Biochemist: A leucine on a strand of our target, a SipL SPOCS domain-containing protein from Thermoactinomycetaceae, nestles against both the second and third helices of an 86-residue minibinder.

The target sequence is: MAHLVDIRYDQYGSTTPGGSSTPISTSGTAPTRVATVRFPQICGANLIELDGIIHVNNDNTNVTSTQYVTVEIRRGALLIYQANIEIDGEAVDDYTFVTFKHIDPLLSRCMDNVEYTLSIHANVSNMFFHTPVNFTAKRYLIDNNVGQ

The starting binder is: MPDFSVPDDASEEELVRASRDFLSFVKAALAKVGPGVPGYEYHADMVQSYEEVLKRDTFDKAELRVLKIALDQAISKARVFYERNS

Computed backbone of the complex, before any changes:
């Protein structure tokens, strides 16, 4: 049986409406860091459920190619999630809700300071992310004694 | 791509063998396509992490459940990657 034993999250910007935009990097080797969650220690057999929401505005009105952001999650240095999400460019501010969910199966005897980093980059210039941002990690411990 | 899946009630030996065979297959596929292909980093990192886990001598029941989930997830993603690039 899986037991929810811990929740960590990074949630910010609820007090900065409209004016807090951050340019999204166009470099896959230097993506824009959006959020970070950290577990002080993880032991045993776990499933880590990762999810969140980012608000993206694409001001690039060039329609000759598919325009997208790449959402990435890393556990430490390891890339554990990567997805492209198409976002059409518009001249007016129009936010696209970029959502994602991923289950990270994690076997560890004990790991200290387990950090998940959410980052994004775009294939075109003039994309921005806006607040609010929410990135959540739920830790489910798999128990030997239940659900045989 | 070969079928590396095992049933839910597979023995530890069956699951570990399937996992190792799967990782060997993915490593060969990565060597063929090279590091410039979309999805390469993900699968390379998955192989590295998974091989470290498989150095253990034994797994308890909870660990086998998580390993099976990890294998199924990895097979599903690797199938898409392999078929796109073969």
């Amino acid at each position: 049986m899986a037991h929810l034993v811990d929740i960590r999250y990074d949630q910010y910007g609820s007090t900065t409406p409209g004016g807090s935009s951050t340019p999204i990097s166009t470099s896959g080797t230097a993506p824009t860091r959006v959020a970070t969650v950290r577990f002080p220690q993880i032991c045993g057999a776990n499933l880590i459920e990762l999810d969140g929401i980012i608000h993206v505005n694409n001001d690039n009105t060039n329609v000759t190619s598919t325009q997208y952001v790449t959402v990435e999650i890393r556990r430490g240095a390891l890339l554990i999630y990567q997805a492209n999400i198409e976002i059409d460019g518009e001249a007016v501010d129009d936010y696209t809700f970029v959502t994602f969910k991923h289950i990270d199966p994690l076997l560890s005897r004990c790991m200290d300071n387990v950090e998940y980093t959410l980052s994004i980059h775009a294939n075109v210039s003039n994309m921005f992310f806006h607040t609010p941002v929410n990135f959540t990690a739920k830790r489910y411990l798999i128990d030997n004694n239940v659900g045989q | 791509m070969p079928d590396f899946s095992v049933p839910d009630d597979a023995s530890e030996e069956e699951l570990v063998r399937a996992s190792r065979d799967f990782l060997s297959f993915v490593k060969a596929a990565l060597a063929k396509v090279g590091p410039g292909v979309p999805g390469y980093e993900y699968h390379a990192d998955m192989v590295q992490s998974y091989e470290e886990v498989l150095k253990r001598d034994t797994f308890d029941k909870a660990e086998l459940r998580v390993l099976k989930i990890a294998l199924d997830q990895a097979i599903s993603k690797a199938r898409v990657f392999y078929e796109r690039n073969s």

Structural biologist: That is target L107. Every structure and binding effect we discuss is computed rather than measured. Each step is compared with the reference, the best design so far, and residues are the binder's unless assigned to the target.

Biochemist: Is E41->Q/T58->G/A78->V predicted to strengthen or weaken binding?

Structural biologist: To weaken it. In helix 2, E41 forms a salt bridge with target R74 and rests against target L79, while neutral Q41 does neither. That may explain the drop, since neither other position holds a steady contact.

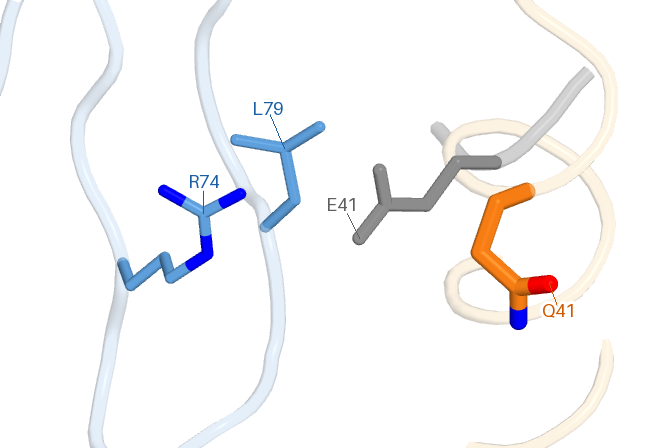
E41->Q beside target R74 and L79, with the old side chain gray, the new one orange and target residues blue. Here and below, any dashes link polar atoms that lie close in one sampled model; a bond that most other predictions lack is treated as absent in the text.

Biochemist: Would E63->R/K77->Q make a stronger or weaker binder?

Structural biologist: Much weaker, by prediction. In helix 3, R63 reaches target A45 and the target L107 backbone, but brings its positive charge close to target R109, so repulsion is plausible. Position 77 stays peripheral, and E41 loses its salt bridge.

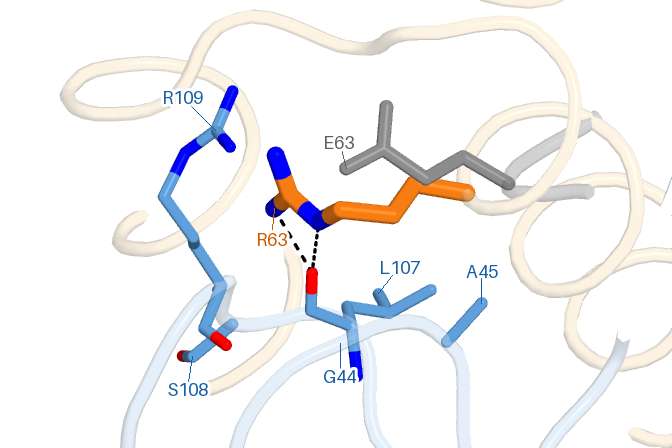
E63->R near target A45, L107 and R109.

Biochemist: If the reference acquires D45->E/K61->F/A62->S, which way does binding move?

Structural biologist: Downward, the predictions say. F61 and S62 add contacts around target N144, but the longer E45 loses the hydrogen bond to the target L79 backbone, and E41 disengages. Those helix 2 losses may outweigh the gains.

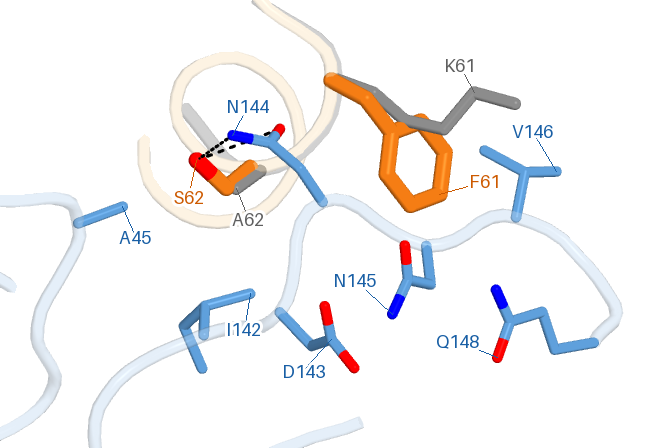
K61->F/A62->S by target I142, N144 and V146.

Biochemist: Should V53->I/R56->F be avoided?

Structural biologist: No, it boosts predicted binding and becomes the reference. I53 still lies against target L107. In the loop, F56 gives up a hydrogen bond to that leucine's backbone but leans on target R109, probably relieving repulsion between the arginines. Neither swap is tested alone.

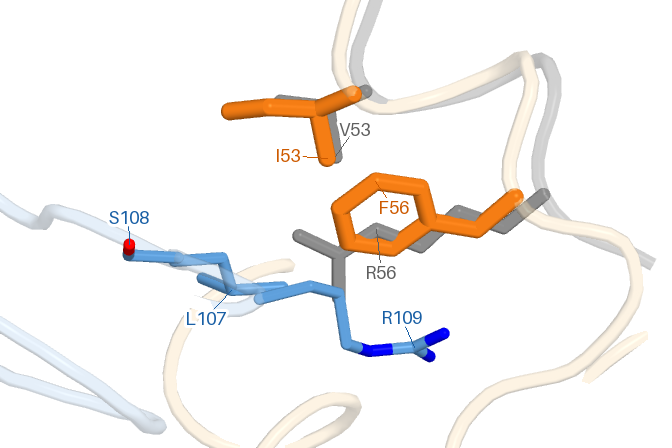
V53->I/R56->F with target L107, S108 and R109.

Biochemist: Is K32->R/S49->E expected to help or hurt?

Structural biologist: It is expected to hurt. E49 turns a hydrogen bond with target R75 into a salt bridge and touches target L78, while position 32, in helix 1, has no lasting contact. The contacts don't explain the loss.

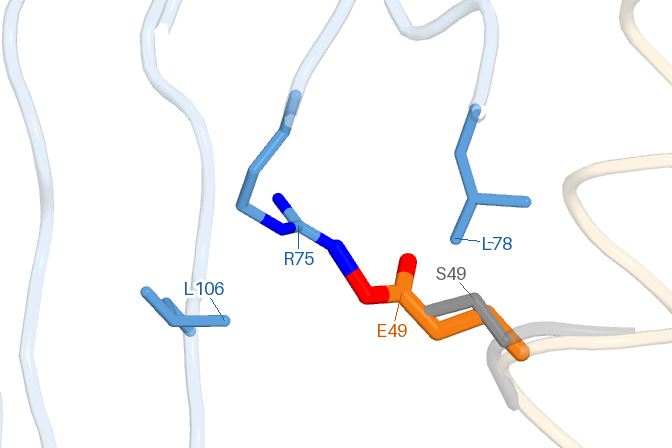
S49->E near target R75, L78 and L106.

Biochemist: Would you call A29->V/T58->G/R84->A stronger or weaker?

Structural biologist: Neither; predicted binding is comparable, so the reference stays. Positions 29 and 84 lie outside the interface. Position 58 bonds to target R109 through its backbone, which glycine can also do.

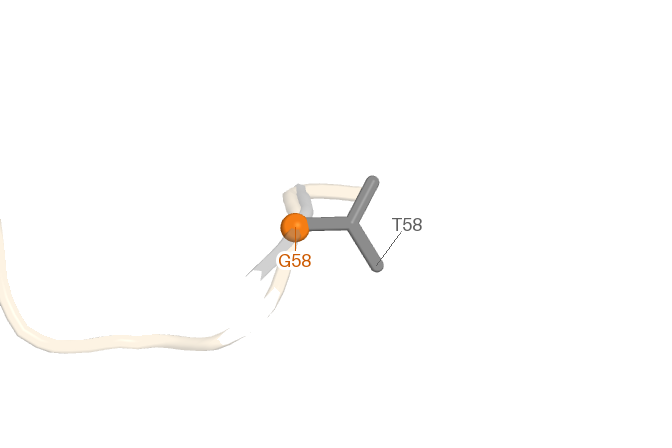
T58->G, with no target residue close enough to draw.

Biochemist: Where does binding go with I53->L/K61->N/A70->V?

Structural biologist: Down, in the model. L53 and V70 keep their respective partners, target L107 and P105, and N61 gains a backbone hydrogen bond to target N144. However, S49 loses its bond to target R75. The altered shapes may fit less comfortably.

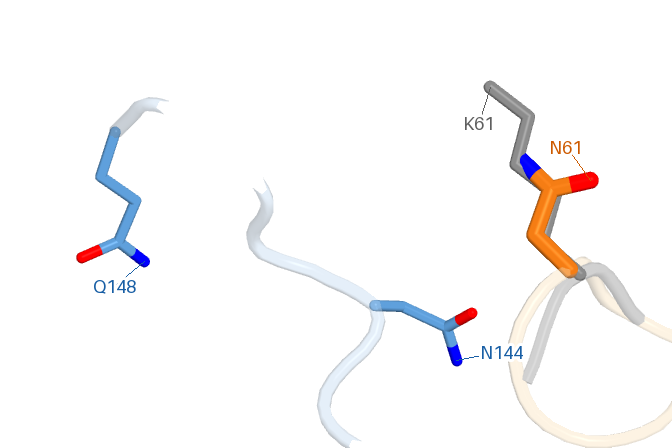
K61->N beside target N144 and Q148.

Biochemist: Is T58->G/D60->S one to avoid?

Structural biologist: Yes, predicted binding drops. Loop residue D60 hydrogen-bonds to target N144, whereas the shorter serine only grazes it. G58 keeps its backbone bond, making D60->S the likelier cause.

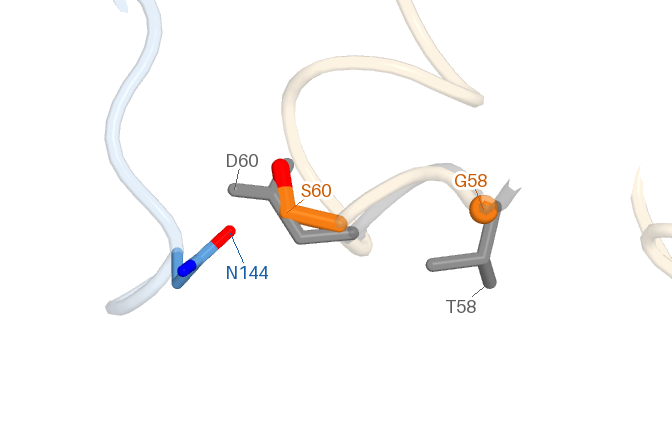
T58->G/D60->S with target N144.

Biochemist: Does I69->L/A70->I strengthen or weaken predicted binding?

Structural biologist: It weakens it. Position 69 shifts from target L47 to target P105, which position 70 already touches. E41 loses its contacts and Y42 leaves target I80, so extra bulk on helix 3 may displace helix 2.

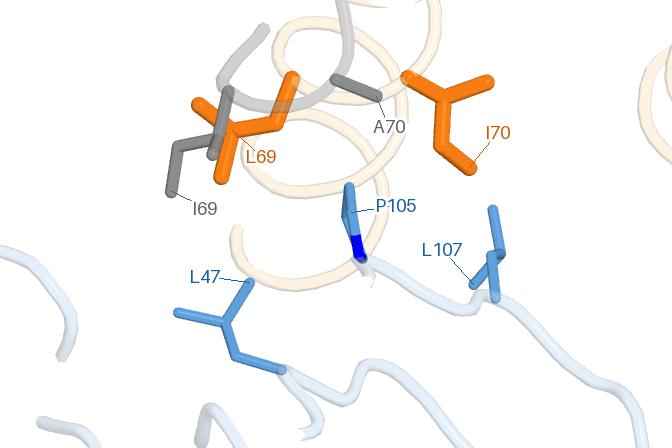
I69->L/A70->I near target L47, P105 and L107.

Biochemist: Would S49->E/T58->G/K77->A give a stronger or weaker binder?

Structural biologist: Stronger, as modelled, and this becomes the reference. E49 pairs with target R75 and touches target L78, G58 keeps its bond, and A77 sheds a marginal contact with target H102. The same salt bridge appears in the weaker K32->R/S49->E, so credit belongs to the combination.

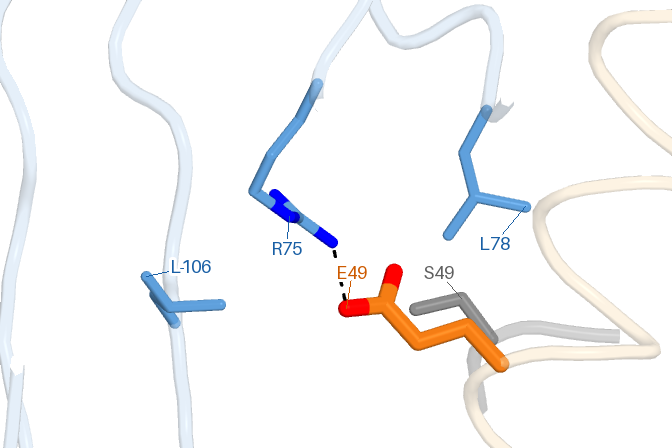
S49->E alongside target R75, L78 and L106.

Biochemist: Suppose the reference takes on E41->W/Y42->H. Which way does binding move?

Structural biologist: Downward, by prediction. W41 cannot form the salt bridge to target R74 and finds no steady partner. H42 bonds to the target L79 backbone but gives up tyrosine's packing against target L79 and I80, apparently a poor trade.

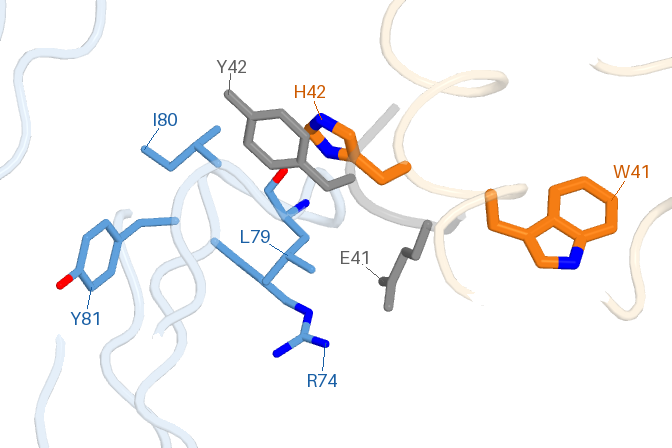
E41->W/Y42->H by target R74, L79 and I80.

Biochemist: Should we steer clear of E63->D/L67->F/Q73->E?

Structural biologist: Yes, computed binding falls sharply. D63 retains the salt bridge that E63 makes with target R109 in this reference, and F67 stays on target L107. E73 loses the hydrogen bond to the target I103 backbone, perhaps because glutamate lacks glutamine's amide donor. E41 also lets go.

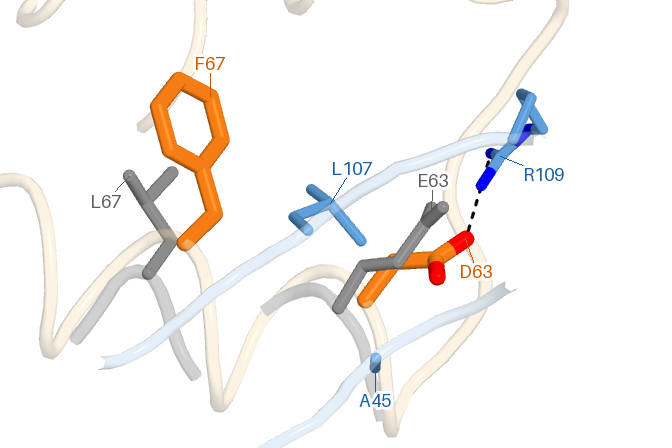
E63->D/L67->F near target A45, L107 and R109.

Biochemist: Is E41->F/E49->M predicted to tighten or loosen binding?

Structural biologist: To loosen it greatly. The salt bridges to target R74 and R75 both vanish, although M49 still touches target L78. Leaving both neighboring arginines without these acidic partners is a likely cause.

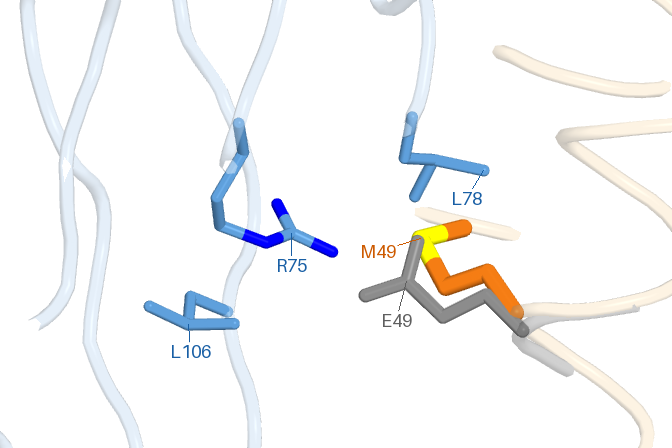
E49->M beside target R75, L78 and L106.

Biochemist: With D60->S/E63->T, is the binder stronger or weaker?

Structural biologist: Far weaker in the predictions. Both new side chains hydrogen-bond to target D143, but D60's bond to target N144 disappears, as do the links from E63 and G58 to target R109. The new contacts seem unable to compensate.

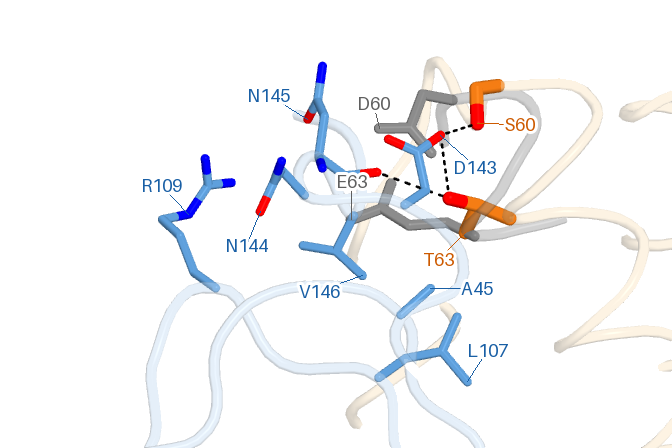
D60->S/E63->T among target R109, D143 and N144.

Biochemist: Which direction does Y50->L/F56->W/I69->V take binding?

Structural biologist: Probably nowhere; the prediction is flat and the reference stays. L50 loses tyrosine's bond to the target P105 backbone, W56 spreads across target L107, S108 and R109, and V69 touches target L47 and P105. Gains and losses may cancel.

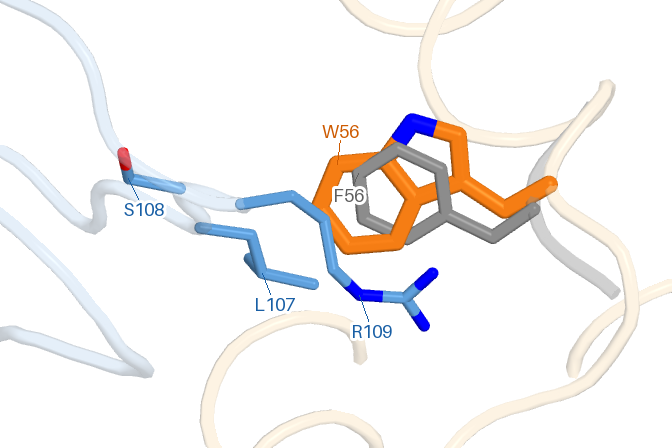
F56->W with target L107, S108 and R109.

Biochemist: Should E49->Y/Y50->R be avoided?

Structural biologist: Not necessarily; it is predicted to be neutral, though it isn't kept. Y49 trades the salt bridge for packing against target R75, L78 and L106 and a bond to the target L107 backbone. That may offset R50 losing hold of target P105.

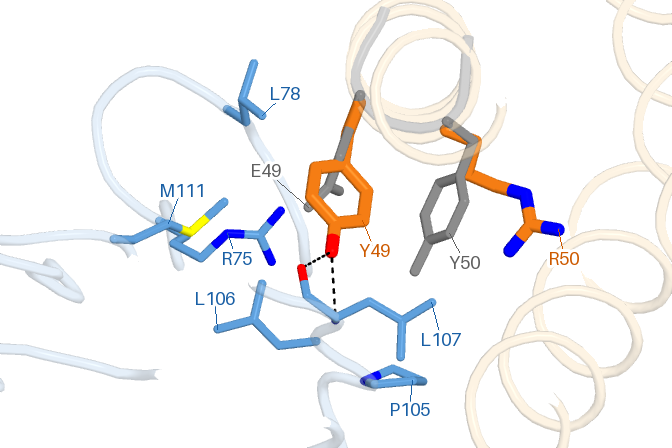
E49->Y/Y50->R near target R75, L78, P105, L106 and L107.

Biochemist: Which design is best overall?

Structural biologist: The one carrying S49->E/V53->I/R56->F/T58->G/K77->A. It is predicted to bind far better than the start, with a confidently modelled interface.

Its sequence is: MPDFSVPDDASEEELVRASRDFLSFVKAALAKVGPGVPGYEYHADMVQEYEEILKFDGFDKAELRVLKIALDQAISAARVFYERNS

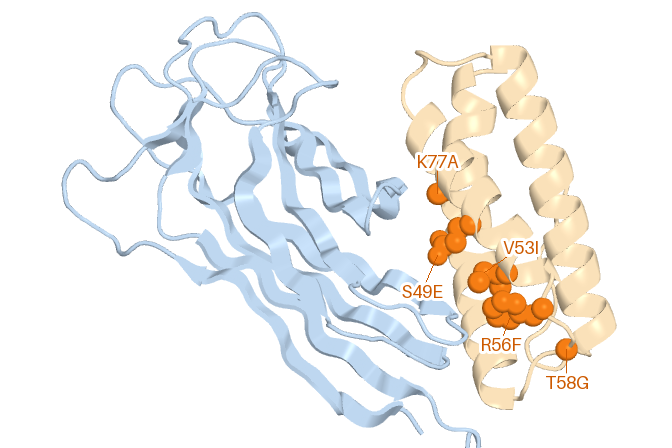
The final complex, with the target pale blue, the binder pale orange and side chains that differ from the start as orange spheres.

Biochemist: So what does this target want from a binder?

Structural biologist: The predictions favor a hydrophobic center, with I53, V66, L67, I69 and a small A70 covering target L47, P105 and L107, and Y42 against target L79 and I80. Around it, they favor acidic E41, E49 and E63 facing target R74, R75 and R109, although tyrosine may serve at 49. D45 and Q73 supply hydrogen bonds to the target backbone, and D60 to target N144.

Because the swaps come in groups, individual preferences remain inferences. Still, the predictions favor an aromatic residue at 56, and argue against positive charge near target R109, removing the acid at 41 or 60, enlarging 70, or trading those hydrogen bonds for contacts elsewhere.